Side-chain swaps in a minibinder against a Halobacteriales methyltransferase

The target was a type 11 methyltransferase from Halobacteriales: MPPADGARLRAGIDLADGSVRRGVDLGGGPGRGARAVGEVDWTVVDVADGMLRRARRRGLTAVTGDATRLPVREGTVDAVLVVDALHHMPDHETVLCEVARVLRPGGVVVLREFDPRTVRGRALVAAEAAVGFGSTFRTPDSLAGALERAGLSARVLDRGFGYTVAGVA

The starting design was a 77-residue minibinder: MEVKFVMDKKDLEELKKLLPKDAKLYKKDGALYISAKSKLSPKGKIYMIMNLDEDGKISSDKVLEKLEMFGFEVKVK

Modelled complex:
């Protein structure tokens, strides 16, 4: 898995209206996305206890949570990161609606994912299927469409095997 | 103006008084561990880990902000 591009993630964060002080790194495990984008008070939200301990060792606040029903108050978050994580989550529409709910007006979600229609993307889909992960990968345009349906203004920031899409609330 | 929890026994007992009776709260390896009921969680309980600074302290404003943000039931002073 190639590392997320910090500059691209930052470009997405900068789409927010106003300052970004509080953020959620959703499904971020050890917090790699949050570490790539500094100067934000990131909290890692994940179902896995072991991943929360790894995020803690890297200096991040961590909280257990279900992405389809985030334990986060409506309208309290400036930014959400979903880096290399959405494809492991069930019910993407519900997850993105929860993301939209917790974002304040003008807040932003930035997602990094892998495009299953690229050569490397097809290999990744096959590899994860072979080990039984049950992953669901989306193309950049499919993800942008899902963000729009959740009420966010979507923007595709880059394309390729690894791609970045943002949504503004 | 800013009040900082020192995270000694007295500080932990004061913080626990703000949380539900069944809350668990402890300090380990430079971090504060909190588990308690949250009305924002389908399971009714969430776990939170917050790092302490090099002196074993954390801002009380930051702790309260996170407790409210993640729906921990906090008693009113």
């Amino acid at each position: 898995m190639p590392p997320a591009d910090g500059a691209r993630l930052r470009a997405g964060i900068d789409l927010a209206d106003g300052s970004v002080r509080r953020g959620v790194d959703l499904g971020g495990g050890p917090g790699r996305g949050a570490r790539a984008v500094g100067e934000v008070d990131w909290t890692v939200v994940d179902v896995a206890d072991g991943m929360l301990r790894r995020a803690r060792r890297r200096g991040l606040t961590a909280v257990t949570g279900d992405a389809t029903r985030l334990p986060v108050r409506e309208g309290t978050v400036d930014a959400v990161l979903v880096v290399d994580a959405l494809h492991h989550m069930p019910d993407h529409e519900t997850v993105l609606c929860e993301v939209a709910r917790v974002l304040r007006p003008g807040g932003v979600v930035v997602l990094r994912e892998f495009d299953p229609r690229t050569v490397r993307g097809r290999a990744l889909v096959a590899a994860e299927a072979a080990v039984g992960f049950g992953s669901t990968f989306r193309t950049p345009d499919s993800l942008a469409g899902a963000l729009e349906r959740a009420g966010l203004s979507a923007r595709v920031l880059d394309r390729g095997f690894g791609y970045t899409v943002a949504g503004v609330a | 103006m800013e009040v900082k929890f020192v995270m000694d026994k007295k500080d932990l007992e004061e913080l626990k008084k703000l949380l539900p009776k069944d809350a668990k709260l402890y300090k380990k390896d430079g971090a504060l561990y909190i588990s308690a009921k949250s009305k924002l969680s389908p399971k009714g309980k969430i776990y939170m880990i917050m790092n302490l600074d090099e002196d074993g302290k954390i801002s009380s404003d930051k702790v309260l902000e996170k407790l409210e943000m993640f729906g921990f039931e906090v008693k009113v002073k």

The target site centred on a strand containing A62, V63 and T64. Nearby lay the nonpolar V45, P71 and V72, a helix carrying L52 and R56, and charged residues including R22, D41, R69 and R73. The binder paired its third strand with that target strand and laid its second helix on the neighbouring surface. All structures were computed, and every verdict on binding came from a prediction about the interface, not from a measurement. Each variant was made from, and compared with, the best design so far, called the working design.

Y47L, in the binder's third strand, ranked better and became the working design. Leucine kept the backbone hydrogen bonds to target T64 but gave up tyrosine's packing against it, and binder F70 lost contact with target P71. These losses did not explain the gain.

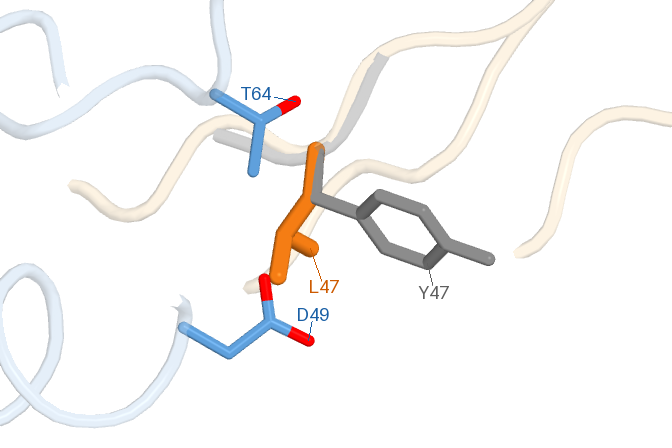
Y47L beside target D49 and T64, with the old side chain gray, the new one orange and target residues blue. In every panel, a dashed line is a polar contact in that particular model; the text follows the consensus of the predictions, so the two can differ.

I49V, further along that strand, was predicted to be tolerated, leaving the working design unchanged. Valine, one carbon smaller, no longer reached target L52 but kept the packing against target R56 and the backbone bond to target A62. The L52 contact therefore seemed dispensable.

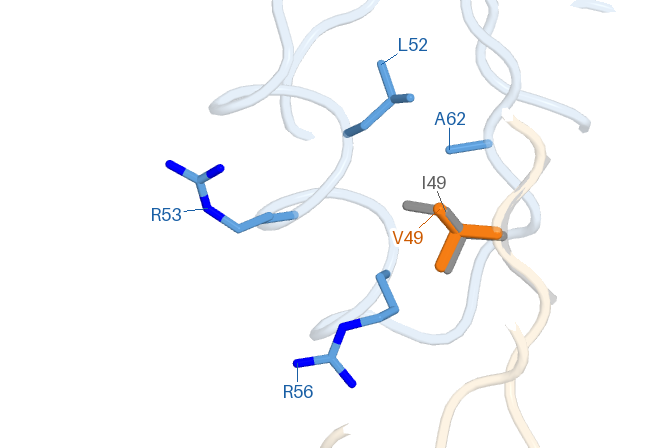
I49V with target L52, R53, R56 and A62.

Y33F, in the second strand, ranked about the same and was not kept. Removing the hydroxyl ended a hydrogen bond to target R53 and left the ring grazing target R53 and R56. That bond apparently added little, as is common where water competes for polar groups.

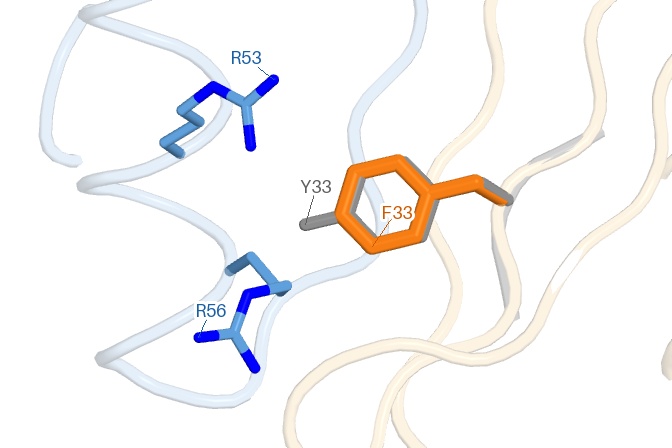
Y33F near target R53 and R56.

F70G, in the second helix, was predicted to be severely damaging. Phenylalanine had rested against target T43, V63 and V72, whereas glycine only brushed target P71, and binder M69 also slipped off target V72. Losing the ring probably uncovered a largely nonpolar patch, and glycine may have loosened the helix too.

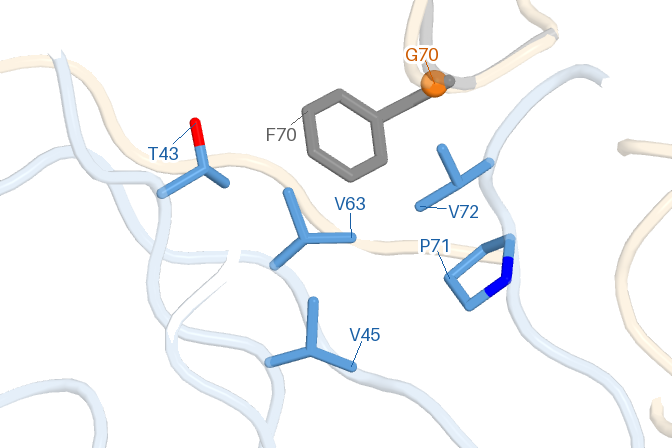
F70G with target T43, V45, V63, P71 and V72.

L40N, L47Y and M69I together gave weaker predicted binding. In a binder loop, L40 had covered target P71, V72 and R73, but the polar asparagine reached only P71. In the second helix, I69 kept the backbone bond to target R73 while exchanging target V72 for T76. The restored Y47 again leaned on target T64. Poorer coverage of V72 was a plausible cause, though the return to tyrosine also undid an earlier gain, and the effects could not be separated.

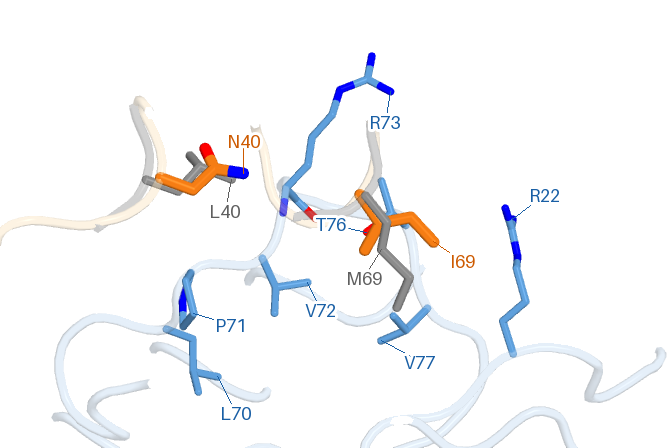
M69I and L40N amid target residues including P71, V72, R73 and T76.

A31P, in the second strand, was predicted to destabilize the complex. Alanine had packed against target R56, which proline hardly met. Binder D29, I49 and N51 also lost interactions with that arginine, and new contacts with target M51, L52 and A55 evidently did not compensate. Proline's constrained backbone may have disturbed the fit around R56.

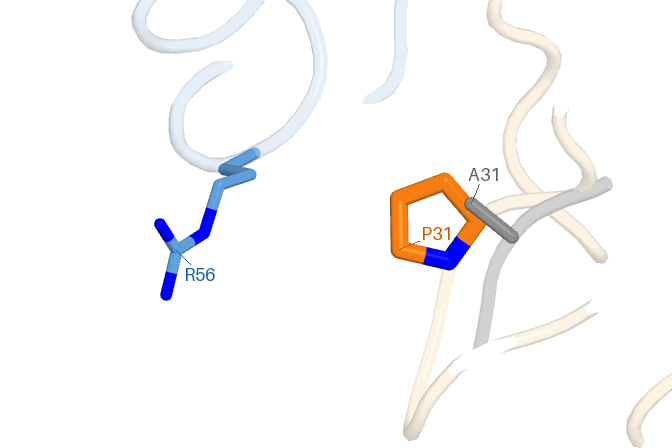
A31P beside target R56.

M48F, in the third strand, ranked far worse. Phenylalanine retained methionine's contact with target V63 and added target T61, so the contacts offered no clear explanation. A rigid ring may have fitted poorly where a flexible chain could adapt.

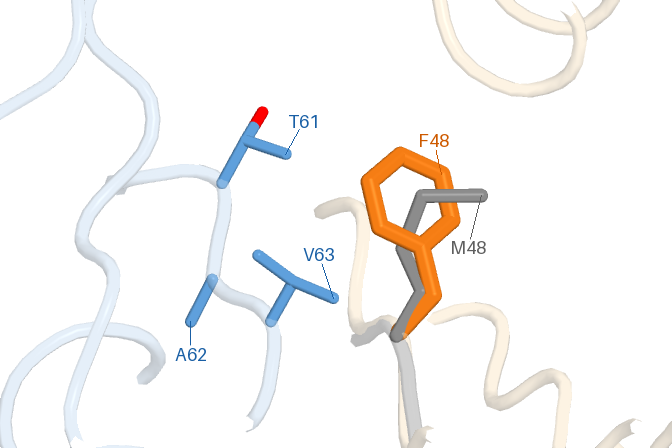
M48F with target T61, A62 and V63.

L47T left predicted binding essentially unchanged, and leucine stayed. Threonine made the same backbone hydrogen bonds to target T64. Since two quite different side chains served equally, this position seemed to contribute mainly through its backbone, with the bulkier tyrosine less suitable.

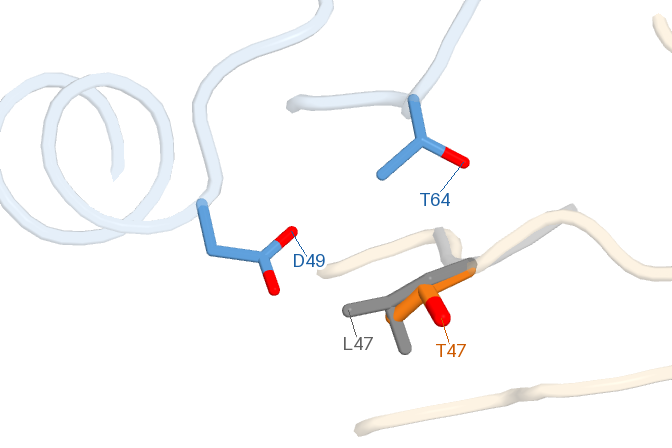
L47T near target D49 and T64.

N51P, in the third strand, was predicted to be advantageous and joined the working design. Asparagine had hydrogen-bonded to target R56 and touched both it and target G59. Proline instead lay against target G59 and L60, while binder L47 gained contact with target L52. A compact, rigid side chain may have suited this target loop better than an amide that must shed water to bond.

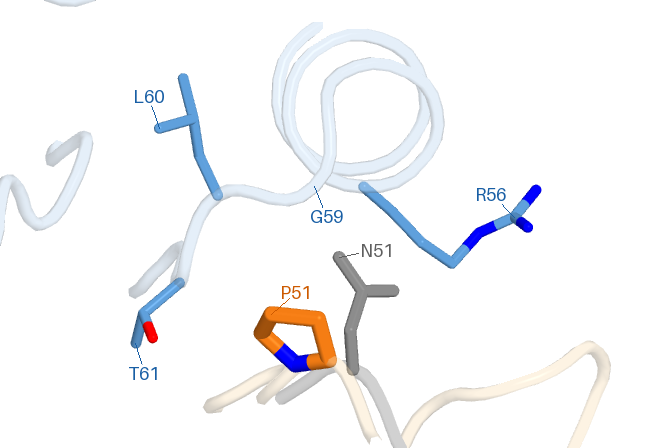
N51P with target R56, G59, L60 and T61.

K75I, in a loop near the binder's C terminus, was predicted to be neutral and was not carried forward. Neither side chain made a lasting contact with the target, which probably explained why removing the charge mattered so little.

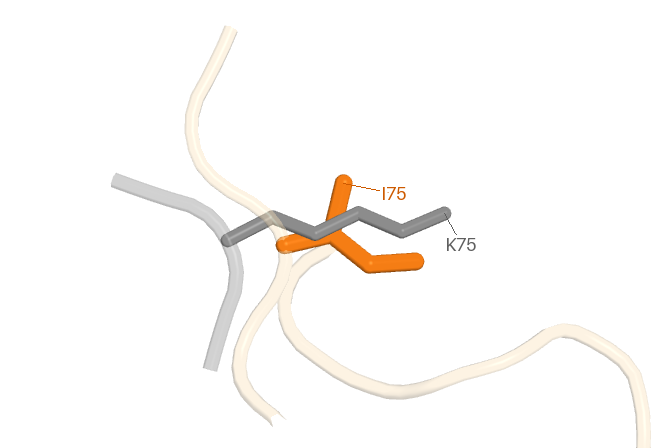
K75I, with no target residue close enough to be drawn.

With I46A, in the third strand, predicted binding was much weaker. Isoleucine had packed against target P71, and the alanine variant could not be placed reliably on the target. The branched hydrocarbon side chain appeared to be an anchor that a methyl group could not replace.

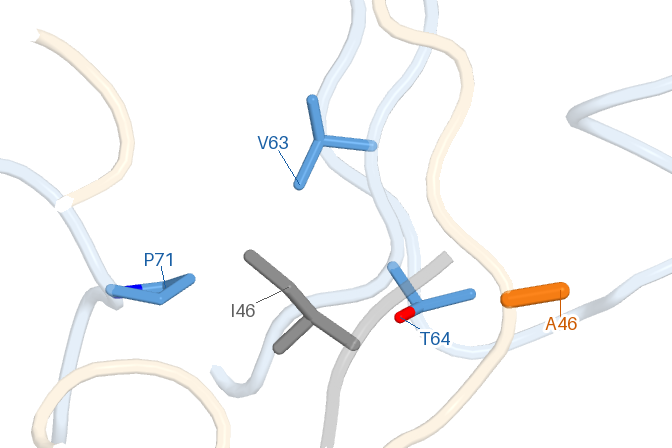
I46A laid onto the earlier design's pose, with target V63, T64 and P71.

I49P was predicted to destabilize the complex greatly. Isoleucine's packing against target L52 and R56 and its backbone bond to target A62 gave way to contacts with target G59, L60 and T61. The binder shifted, with its L47 now pairing with target A62 instead of T64. Proline lacks a backbone NH, and because valine had been tolerated here, disrupted strand pairing was the likely cause.

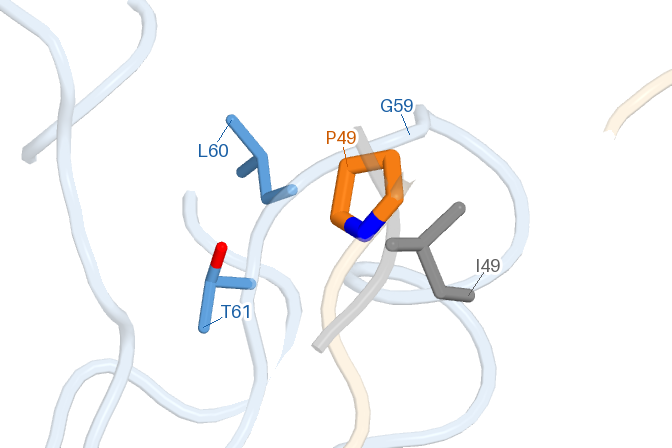
I49P with target G59, L60 and T61, the old binder laid onto the new pose.

F70H ranked level with the working design, which kept phenylalanine. That residue now contacted target T43, V45, V63, P71 and V72. Histidine packed only against V63 but added a hydrogen bond to the backbone of P71. Its flat ring and new bond may together have offset the lost packing.

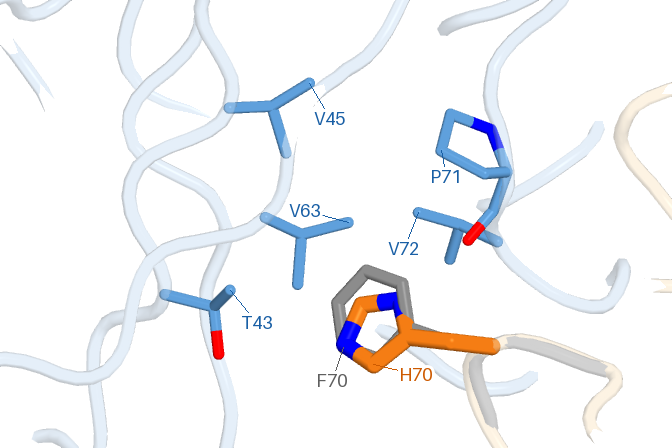
F70H with target T43, V45, V63, P71 and V72.

E68D, in the second helix, was predicted to be tolerated but was not adopted. Both acids formed a salt bridge with target R73, whose long, flexible side chain could presumably accommodate the shorter partner.

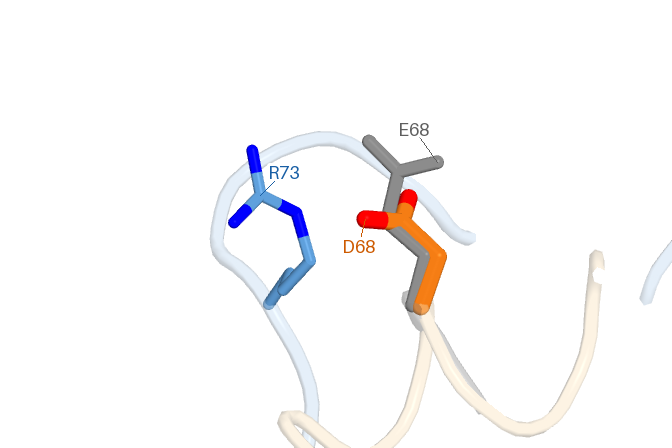
E68D beside target R73.

The F70Q variant was predicted to bind far more weakly. Of phenylalanine's contacts, glutamine kept only target V63, and it lacked the bond that histidine had made to target P71. Taken with the glycine result, this suggested that the patch favored an aromatic ring.

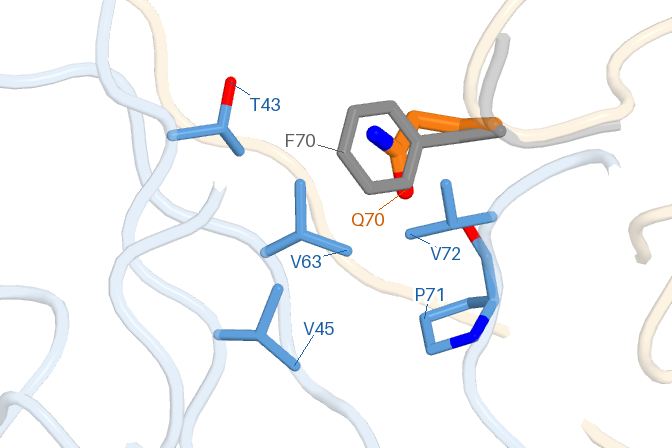
F70Q with target T43, V45, V63, P71 and V72.

I46D was predicted to be highly damaging. Isoleucine had rested on target P71, but with aspartate no dependable binding arrangement emerged. Burying a charge beside proline would be costly, and the alanine result implied that losing nonpolar bulk was harmful in itself.

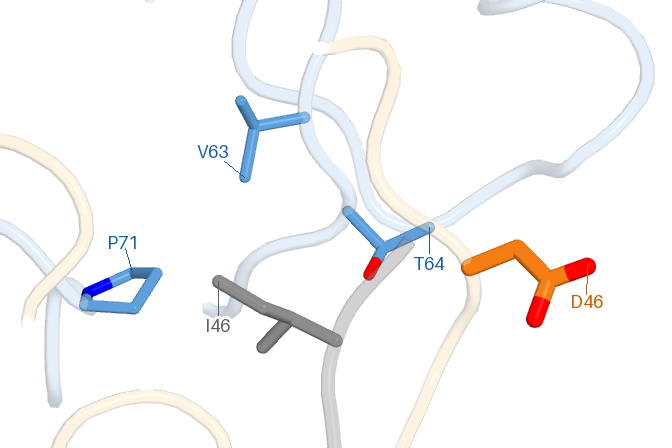
I46D laid onto the earlier design's pose, with target V63, T64 and P71.

S35F, P42A and K45Y together were predicted to stabilize the complex, and all three entered the working design. Position 35, in the second strand, had no steady target contact before or after. In the loop, A42 packed against target R69 as proline had, while Y45, in the third strand, just reached target T64 where lysine had made no lasting contact. Elsewhere, binder K39 gained a backbone hydrogen bond to target R69 and binder I46 gained target V63, although binder L47 and M69 lost target L52 and V72, respectively. The loop and strand may have settled more favorably, but no single swap could be credited.

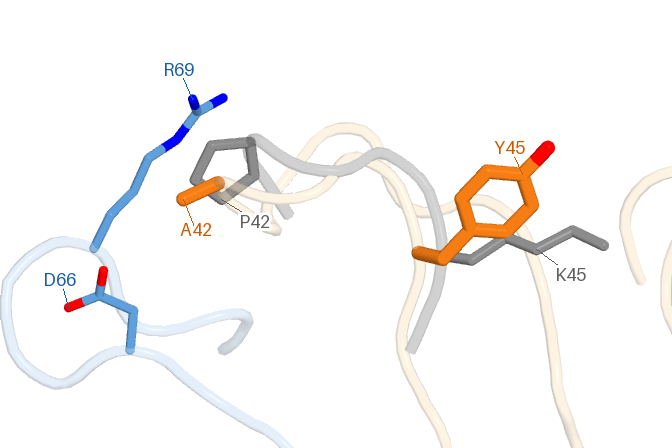
P42A and K45Y near target D66 and R69.

M69F, in the second helix, ranked worse. Phenylalanine packed against target R22, V24 and V77 but gave up methionine's backbone bond to target R73, which bonded to the backbone of binder G71 instead. Binder E65 lost its salt bridge and packing with target R22, and binder K39 its bond to target R69. The ring seemed to gain its contacts at the expense of more useful polar ones.

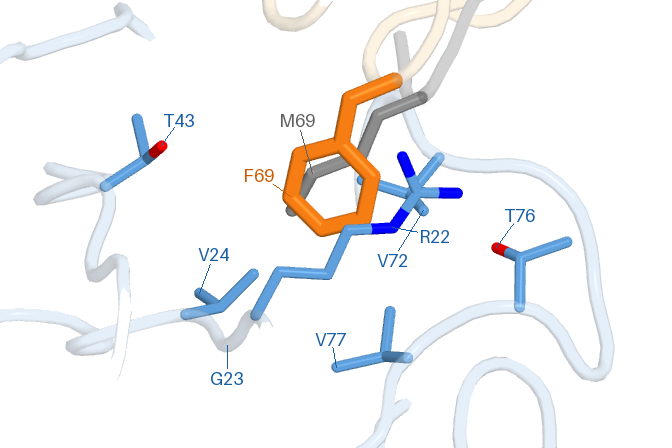
M69F amid target residues including R22, V24, V72 and V77.

The best design overall carried S35F, P42A, K45Y, Y47L and N51P. It ranked far better than the starting design, and its interface was predicted with confidence.

Its sequence was: MEVKFVMDKKDLEELKKLLPKDAKLYKKDGALYIFAKSKLSAKGYILMIMPLDEDGKISSDKVLEKLEMFGFEVKVK

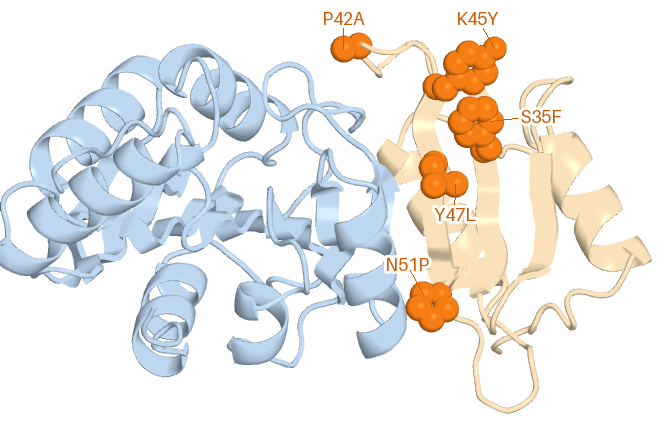
The final complex, with the target pale blue, the binder pale orange and the side chains that differ from the start as orange spheres.

For this target, the predictions favored a binder strand paired through positions 47 and 49 with target T64 and A62. Along that strand they preferred isoleucine at 46 against target V63 and P71, leucine or threonine over tyrosine at 47, flexible methionine at 48, isoleucine or valine at 49, and proline at 51. Binder position 70 called for a ring, either phenylalanine or histidine. The favored design also retained binder L40 and M69 near target R73, and salt bridges from binder E65 to target R21 and R22 and from binder K66 to target D41, although those two charged residues were never swapped. The substitutions at binder positions 35, 42 and 45 were supported only as a set.

The predictions disfavored a small or acidic residue at binder position 46, glycine or glutamine at 70, phenylalanine at 48 or 69, and proline at 31 or 49. Preserving the strand pairing and the cover over target V63 and P71 appeared to matter more than simply adding contacts.